# Tuning a minibinder for pyridoxamine 5'-phosphate oxidase

Our target is pyridoxamine 5'-phosphate oxidase from Halobacteria.

Target sequence: MNVVENTLGVKIDEFLSRRLFCFLAQQSDGGPRLSPLWFLWEEGVLWNVARLSGRSYPERVREYPRSAVAVVDFDPDTGRVEHVGMRGDATLEPYNEARAGRLFERYLGTDRSDWPAMFTELDTDNYRLVAFEPETAVARDQSYPAPTTPK

Starting minibinder: HSEVFDKVMDEVYKILKSIFDSNGSDNGLDEKILEELYNFVRSKVESAFDANDDLDYEELLRFAVNIIAALIIFLLSDS

Computed backbone of the complex, before any changes:
């Protein structure tokens, strides 16, 4: 991955380890498409867990692998504005229980006995992983001092 | 549970029910899944309230809505 710019106070790996959402941008026959998704950043790959039925973005990976991903960390209470934009290619891969489990832990918590049953009882034939491999990244800290709020 | 907790959870149910009624048939969201998600949110909100009983209605509801928003992203992401 070529890091074109990084003005964050941390490495991109640390930023992408935060519990955030990603925005996957894809080409399609009808023009650009954008999907907000859960993700896992692991070993230089951005992973999504993709349900095949009732979703169109996993099929777009097969036909249009060239993609972009944005991740934003925004908090108006503190004035935090940090973001990473990446361009690269995505592939559709078989479901992997261990990797999906690590992804789910980021959003549901590490005590899997607390998870909604739908996450422990997935029909795995209806699920895949999207593997996004970034080629370039731009990472920026554009935070501002939070405004003083009257009581 | 306190009145604050009960009011927050009443609102959580209304929010989840509204989302499911608007999106359910096309996304495989049924009453069983609604109950599973409600119980998950209830468990997280209860733990947060037990850890900090100073949370008022607005603060506790904001916490709950952030959990709901994350679930919406997974369940309904399509563009």
């Amino acid at each position: 991955m070529n890091v074109v710019e990084n003005t964050l106070g941390v490495k991109i790996d640390e930023f992408l380890s935060r519990r955030l959402f990603c925005f996957l941008a894809q080409q399609s026959d009808g023009g650009p498409r954008l999907s907000p998704l859960w993700f896992l950043w692991e070993e230089g790959v951005l992973w999504n867990v993709a349900r095949l039925s009732g979703r169109s973005y996993p099929e777009r990976v097969r036909e249009y692998p060239r993609s972009a991903v944005a991740v934003v960390d925004f908090d108006p209470d503190t004035g935090r504005v940090e973001h990473v934009g990446m361009r690269g290619d995505a592939t559709l891969e078989p479901y992997n229980e261990a990797r999906a489990g690590r992804l789910f832990e980021r959003y549901l918590g590490t005590d899997r006995s607390d998870w909604p049953a739908m996450f422990t009882e997935l029909d795995t034939d209806n699920y895949r992983l999207v593997a996004f491999e970034p080629e370039t990244a731009v990472a920026r800290d554009q935070s501002y001092p939070a405004p003083t709020t009257p009581k | 549970h306190s009145e604050v907790f009960d009011k927050v959870m009443d609102e959580v149910y209304k929010i989840l029910k509204s989302i499911f009624d608007s999106n359910g048939s096309d996304n495989g969201l049924d009453e069983k899944i609604l109950e599973e998600l409600y119980n998950f949110v209830r468990s997280k909100v209860e733990s947060a309230f037990d850890a900090n009983d100073d949370l008022d209605y607005e603060e506790l509801l904001r916490f709950a809505v952030n959990i709901i928003a994350a679930l919406i992203i997974f369940l309904l992401s399509d563009s």

Every structure and outcome here is a computer prediction, and none has been measured at the bench.

## Mutant 1

We begin with Gly28Ile, Glu46Lys and Ile73Val in the binder, which together are predicted to be neutral. Ile28, in a loop, reaches the target's Arg51, and nearby binder Asp26 gains salt bridges to Arg51 and Arg55. Position 46 stays off the interface. On helix 3, the shorter Val73 keeps the target's Phe21, Leu37 and Trp38 but loses Pro36. Gains and losses may cancel, and the starting design remains our baseline, the design to beat.

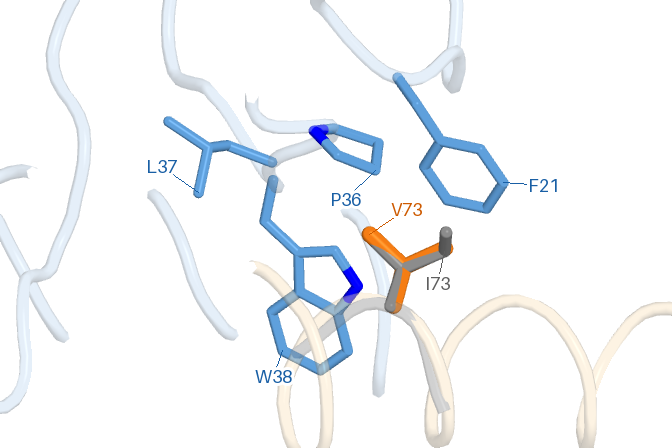
Ile73Val beside Phe21, Pro36, Leu37 and Trp38, with the old side chain gray, the new one orange and target residues blue. These views use one predicted model apiece and draw its polar contacts as dashes; the text goes by what most predictions agree on, which may be fewer bonds.

## Mutant 2

Next come Lys32Leu, Glu36Thr, Phe40Thr and Leu71Asp, and the mutant ranks far worse, with no reliable placement on the target. In the baseline, helix 2 holds the target's Ala117 and Met118 through Glu36, and its Leu108 and Pro116 through Phe40. Threonine may be too short for either job. Asp71 also puts a charge where leucine grazed a hydrophobic patch, so we have several suspects.

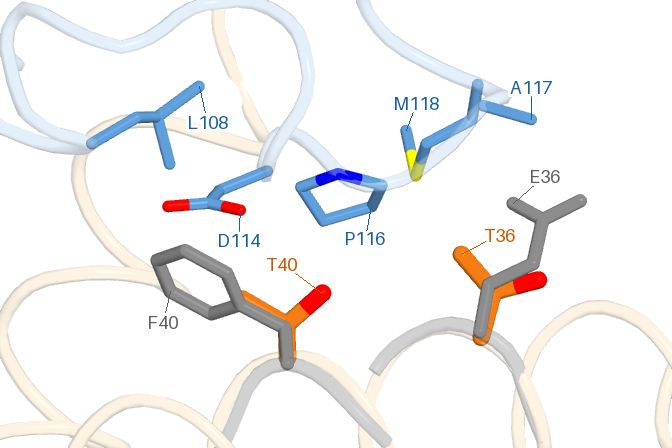
Phe40Thr and Glu36Thr laid onto the baseline pose, near target Leu108, Pro116, Ala117 and Met118.

## Mutant 3

With Ala70Leu and Ser77Tyr, the design ranks worse. Leu70 keeps alanine's contacts with the target's Phe21 and Trp38 and adds Arg19 and Tyr107. Tyr77 keeps serine's hold on the target's Pro36 and Arg55 and adds Ser35. So touching more of the target need not help. Perhaps one of these sites is crowded, but the contacts don't show the cause.

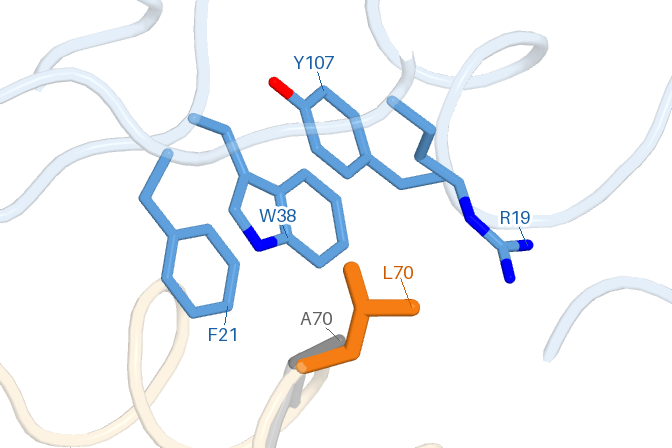
Ala70Leu among target Arg19, Phe21, Trp38 and Tyr107.

## Mutant 4

Phe74Ala, Asp78Leu and Ser79Lys are together predicted to be damaging. Look at Phe74 on helix 3, whose ring sits among the target's Trp38, Val49, Phe104 and Phe119. Alanine loses Val49 and Phe104. The binder shifts, and Leu78 trades aspartate's hydrogen bonds to target Ser56 for contacts with Val49, Phe119 and Tyr127. Lys79's backbone bonds to the target's Arg51, but the backbone bonds to Arg55 disappear. The tail's new grip apparently cannot make up for these losses.

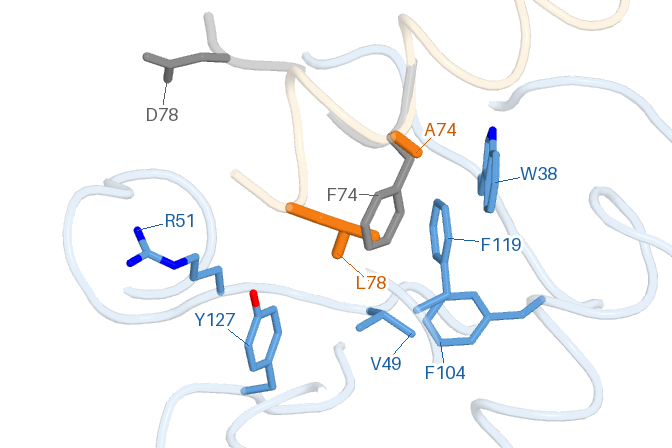
Asp78Leu and Phe74Ala, with the old binder laid onto the new pose, near target Trp38, Val49, Phe104, Phe119 and Tyr127.

## Mutant 5

Now we pair Glu36Arg with Phe74Met. The prediction is strongly deleterious, and the binder finds no convincing position. Arginine reverses the charge of a residue that hydrogen-bonds to the backbone of the target's Met118. Methionine stays hydrophobic, but replaces a flat ring with a flexible chain in a largely aromatic pocket. Either could be responsible.

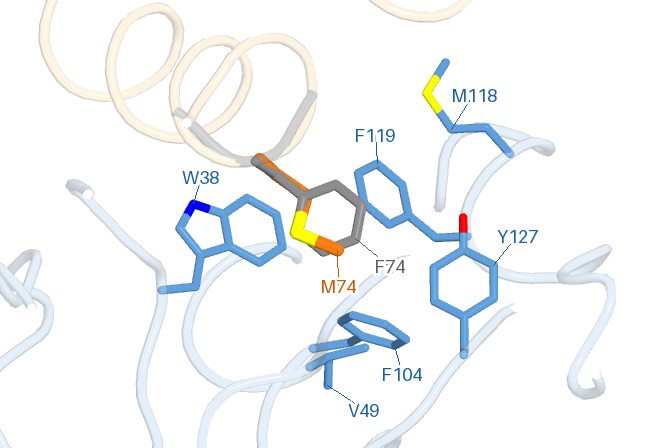
Phe74Met with target Trp38, Val49, Phe104 and Phe119.

## Mutant 6

What about Glu36Phe with Phe74Met? This also ranks far worse, again without a trustworthy complex. It is tempting to blame the shared methionine, but notice that both mutants also remove Glu36, and phenylalanine's side chain cannot replace its hydrogen bond. We still can't separate the two sites.

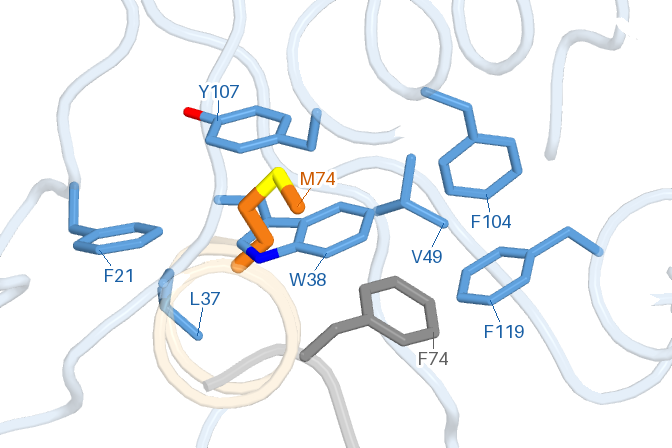
Phe74Met laid onto the baseline pose, near target Trp38, Val49, Phe104 and Phe119.

## Mutant 7

The combination of Leu37Val, Phe74Lys and Asp78Tyr is predicted to be severely damaging, leaving the binding mode unresolved. Lysine would bring a charge into Phe74's hydrophobic pocket, which is usually costly. But the binder also shortens the side chain resting on the target's Pro116 and gives up the aspartate that bonded to Ser56, so the blame may be shared.

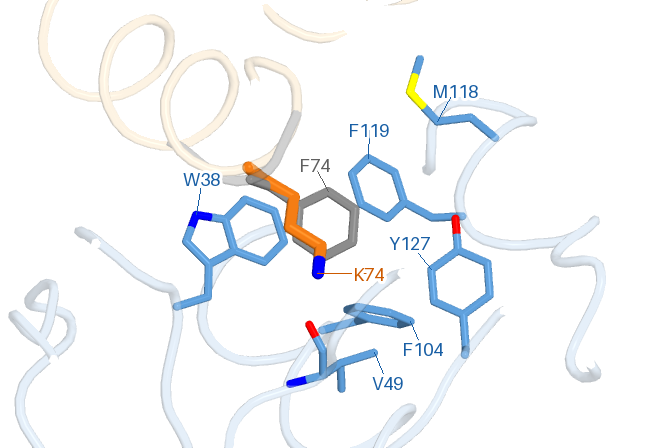
Phe74Lys with target Trp38, Val49, Phe104 and Phe119.

## Mutant 8

Here we have Ala70Ser and Ser77Gly, and the pair ranks better. Ser70 keeps alanine's contact with the target's Phe21 and its backbone bond to Trp38, while its hydroxyl adds a hydrogen bond to Trp38 for very little bulk. Gly77 loses the backbone bond to the target's Arg55 and only skims the surface. Set beside mutant 3, this suggests that small residues suit at least one of these sites. Both substitutions enter the baseline.

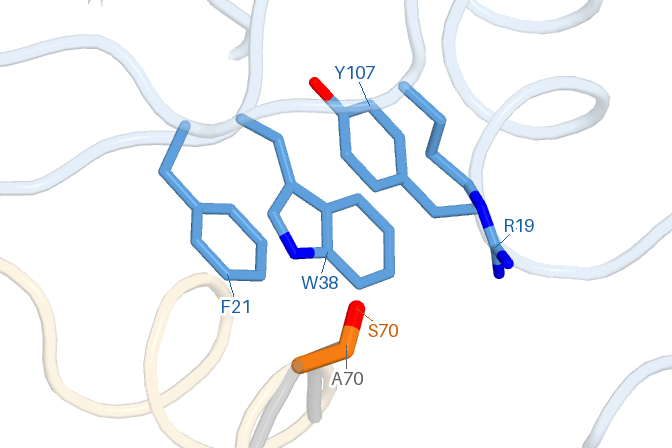
Ala70Ser among target Arg19, Phe21, Trp38 and Tyr107.

## Mutant 9

Adding Gly28Ile, Leu37Phe and Ser47Lys is predicted to be beneficial. On helix 2, Phe37 covers the target's Met118 as well as the Pro116 that leucine touched. Lys47, where serine had no lasting contact, forms a salt bridge with the target's Asp114. Ile28 again meets Arg51, with the same salt bridges from binder Asp26. Since those loop contacts brought no net gain in mutant 1, helix 2 is the likelier source. We carry all three forward.

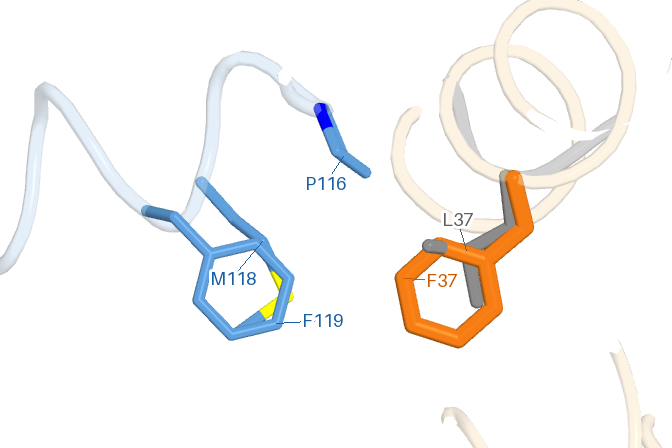
Leu37Phe beside target Pro116, Met118 and Phe119.

## Mutant 10

Then come Ile33Trp, Phe40Leu and Leu76Phe, which rank far worse. Phe40 by now spans the target's Leu108, Asp114, Trp115 and Pro116, and leucine loses Leu108 and Trp115. Trp33 touches the target's Met118 just as isoleucine did, and Phe76 loses a backbone bond to Arg55. Binder Asp26 and Lys32 each lose a salt bridge too. The missing ring at 40 is a plausible cause, though not an isolated one.

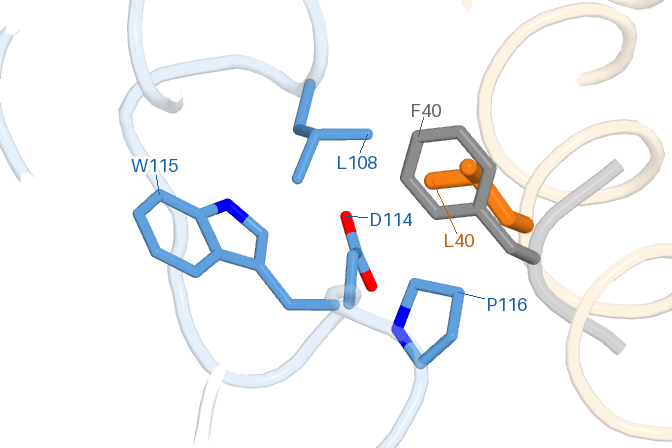
Phe40Leu against target Leu108, Asp114, Trp115 and Pro116.

## Mutant 11

For Ile28Leu, Glu36Leu, Phe37Gln and Ser70Thr, the prediction is highly deleterious, and no dependable complex emerges. Leu36 cannot offer glutamate's hydrogen bonds to the backbone of the target's Ala117 and Met118. Gln37 puts a polar group where a ring covered Pro116 and Met118. The substitutions at 28 and 70 look milder, but we can't clear them.

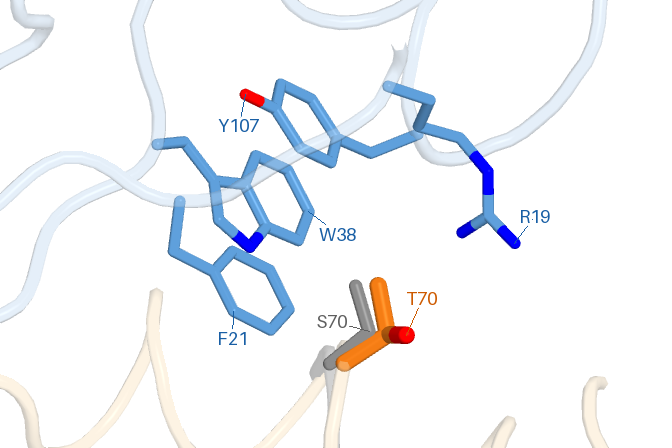
Ser70Thr with target Arg19, Phe21, Trp38 and Tyr107.

## Mutant 12

Ser43Lys, Lys44Gln, Ala48Lys and Ala69Ile are predicted to be advantageous as a set. Watch the target's Asp114. Lys43 lies against it, where serine only brushed it, and Gln44 hydrogen-bonds to it, replacing lysine's bond to the Leu108 backbone. Binder Lys47 gains a salt bridge to Asp111. Lys48 makes no lasting contact, and Ile69 just grazes the target's Phe21. A better match to this acidic patch probably outweighs a few contacts lost around helix 3. This becomes the baseline.

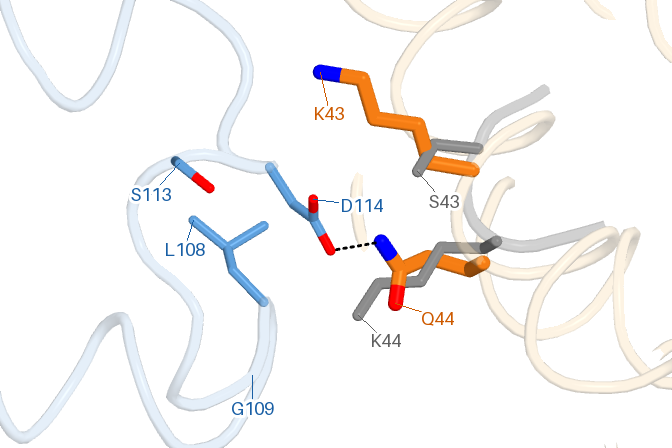
Lys44Gln and Ser43Lys near target Leu108, Gly109, Ser113 and Asp114.

## Mutant 13

We turn to Glu36Gln, Asn39Asp, Phe40Tyr and Val41Ile, which are predicted to be tolerated. Gln36 reproduces glutamate's contacts, including the bonds to the backbone of the target's Ala117 and Met118, so the charge seems dispensable. Tyr40 adds a hydrogen bond to the target's Leu108 backbone but loses Trp115. Positions 39 and 41 stay off the interface, and we keep the baseline.

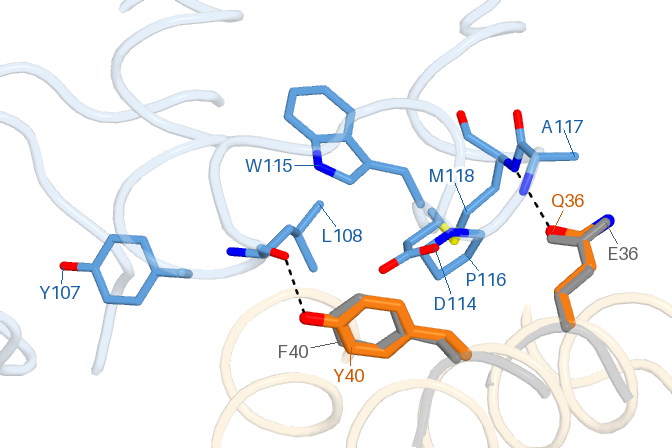
Phe40Tyr and Glu36Gln along target Leu108, Trp115, Pro116, Ala117 and Met118.

## Mutant 14

Glu36Gln with Ile73Val ranks about level with the baseline. Glutamine again stands in for glutamate, and this time Val73 retains all of isoleucine's target partners: Phe21, Pro36, Leu37 and Trp38. A slightly smaller branched hydrophobe appears sufficient here.

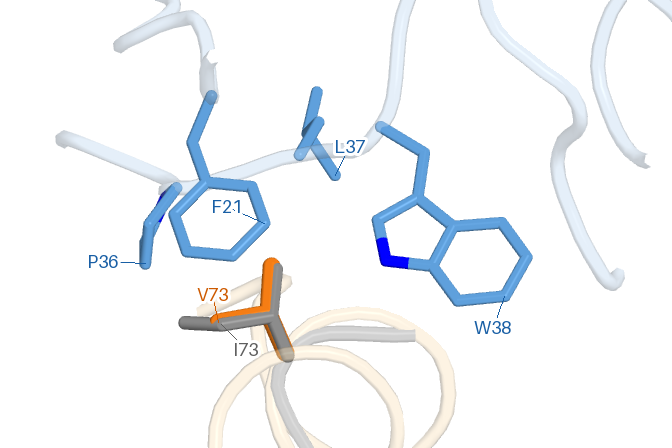
Ile73Val facing target Phe21, Pro36, Leu37 and Trp38.

## Mutant 15

Put Glu36Gln, Phe40Tyr and Ile73Val together, and the predicted effect is neutral. Positions 36 and 73 keep their partners, while Tyr40 again trades the target's Trp115 for a bond to Leu108. Binder Ile69, Leu71 and Asp78 pick up contacts, yet these conservative substitutions add up to no advantage.

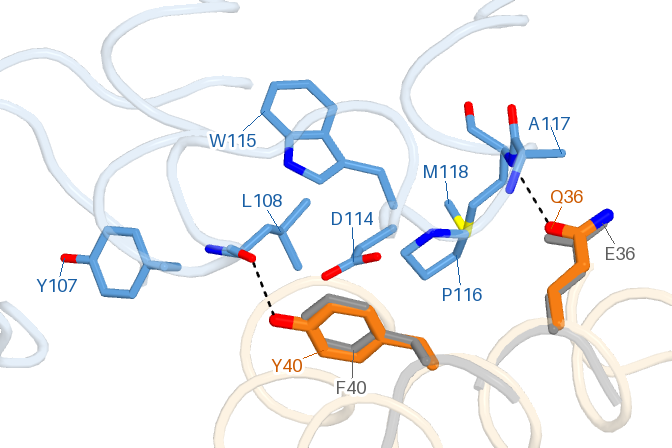
Phe40Tyr and Glu36Gln near target Leu108, Trp115, Pro116, Ala117 and Met118.

## Mutant 16

Lys14Pro, alongside Glu36Gln and Phe40Tyr, is predicted to be tolerated. Position 14 lies in helix 1, off the interface, although proline there could still disturb a real helix. Gln36 behaves as before. Tyr40 now keeps the target's Trp115 as well as bonding to Leu108, and even so there is no clear gain.

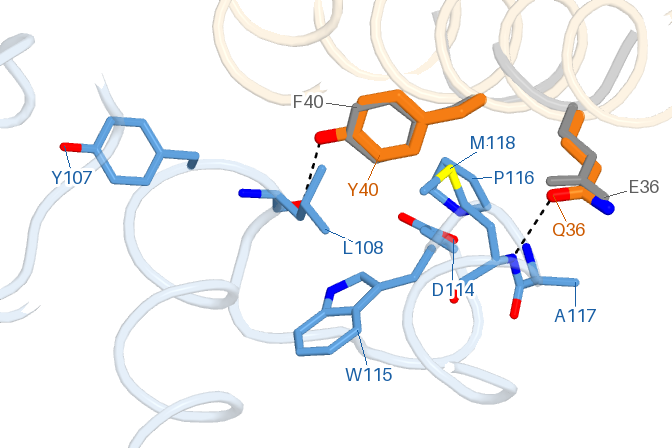
Phe40Tyr and Glu36Gln beside target Leu108, Trp115, Pro116, Ala117 and Met118.

## Mutant 17

With Glu36Gln, Asp56Thr and Ile73Val, the ranking hardly moves. This is mutant 14 plus a substitution in a binder loop, where neither aspartate nor threonine engages the target. Gln36 and Val73 preserve the old contacts, so the baseline stands.

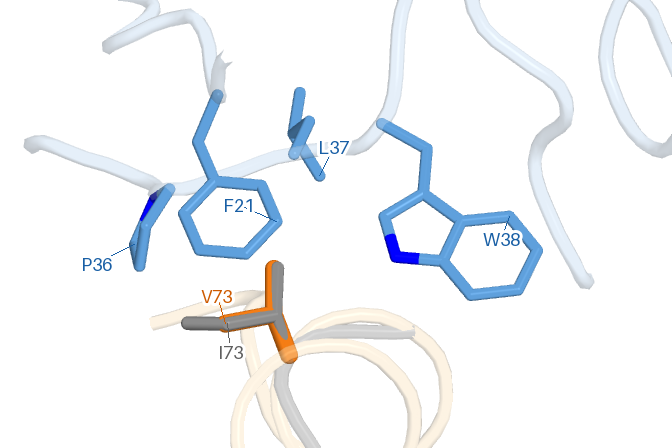
Ile73Val next to target Phe21, Pro36, Leu37 and Trp38.

## Mutant 18

Phe74Tyr and Leu75Val are together predicted to be neutral. Tyr74 loses the target's Val49 but stays against Trp38, Phe104, Met118 and Phe119. Val75 keeps leucine's contact with Met118 and its backbone bond to Arg55, while binder Ile73 slips off Trp38. Alanine, methionine and lysine at 74 all appeared in poorer mutants, so the aromatic ring may be what counts.

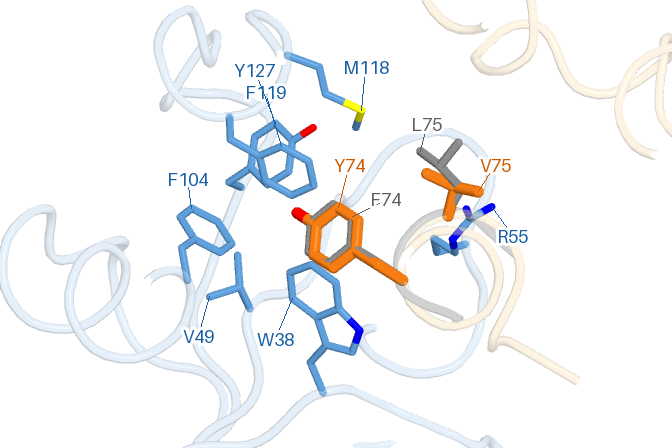
Phe74Tyr and Leu75Val with target Trp38, Val49, Arg55, Phe104, Met118 and Phe119.

## What the target wants

Our best design is mutant 12, which carries the substitutions of mutants 8 and 9 along with its own. It ranks far better than the start, and its interface is predicted with confidence.

Final sequence: HSEVFDKVMDEVYKILKSIFDSNGSDNILDEKILEEFYNFVRKQVEKKFDANDDLDYEELLRFAVNIIISLIIFLLGDS

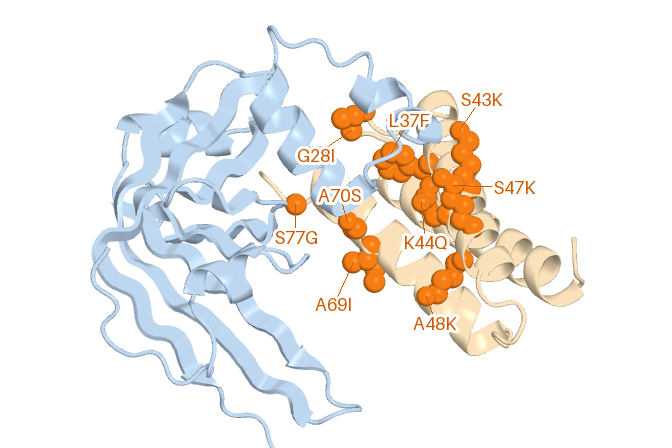
The final complex, with the target pale blue, the binder pale orange and side chains that differ from the start as orange spheres.

Remember that the substitutions came in groups, so single-residue lessons are inferences. On helix 3, the predictions favor phenylalanine or tyrosine at 74, in the pocket formed by the target's Trp38, Phe104 and Phe119. They favor isoleucine or valine at 73, and a small serine at 70 that can hydrogen-bond to the target's Trp38. Leucine or valine serves at 75, and glycine suits 77.

On helix 2, they favor aromatic rings at 37 and 40, over the target's Pro116, Met118 and Leu108. Position 36 takes glutamate or glutamine, long enough and polar enough to bond to the target's backbone. Lysines at 43 and 47, with glutamine at 44, complement the acidic patch at the target's Asp111 and Asp114. In the loop before that helix, Asp26 and Ile28 meet the target's Arg55 and Arg51.

And what should we avoid? The predictions argue against losing the ring at 37, 40 or 74, giving up the hydrogen bonds at 36, putting charge at 71 or 74, and adding bulk at both 70 and 77.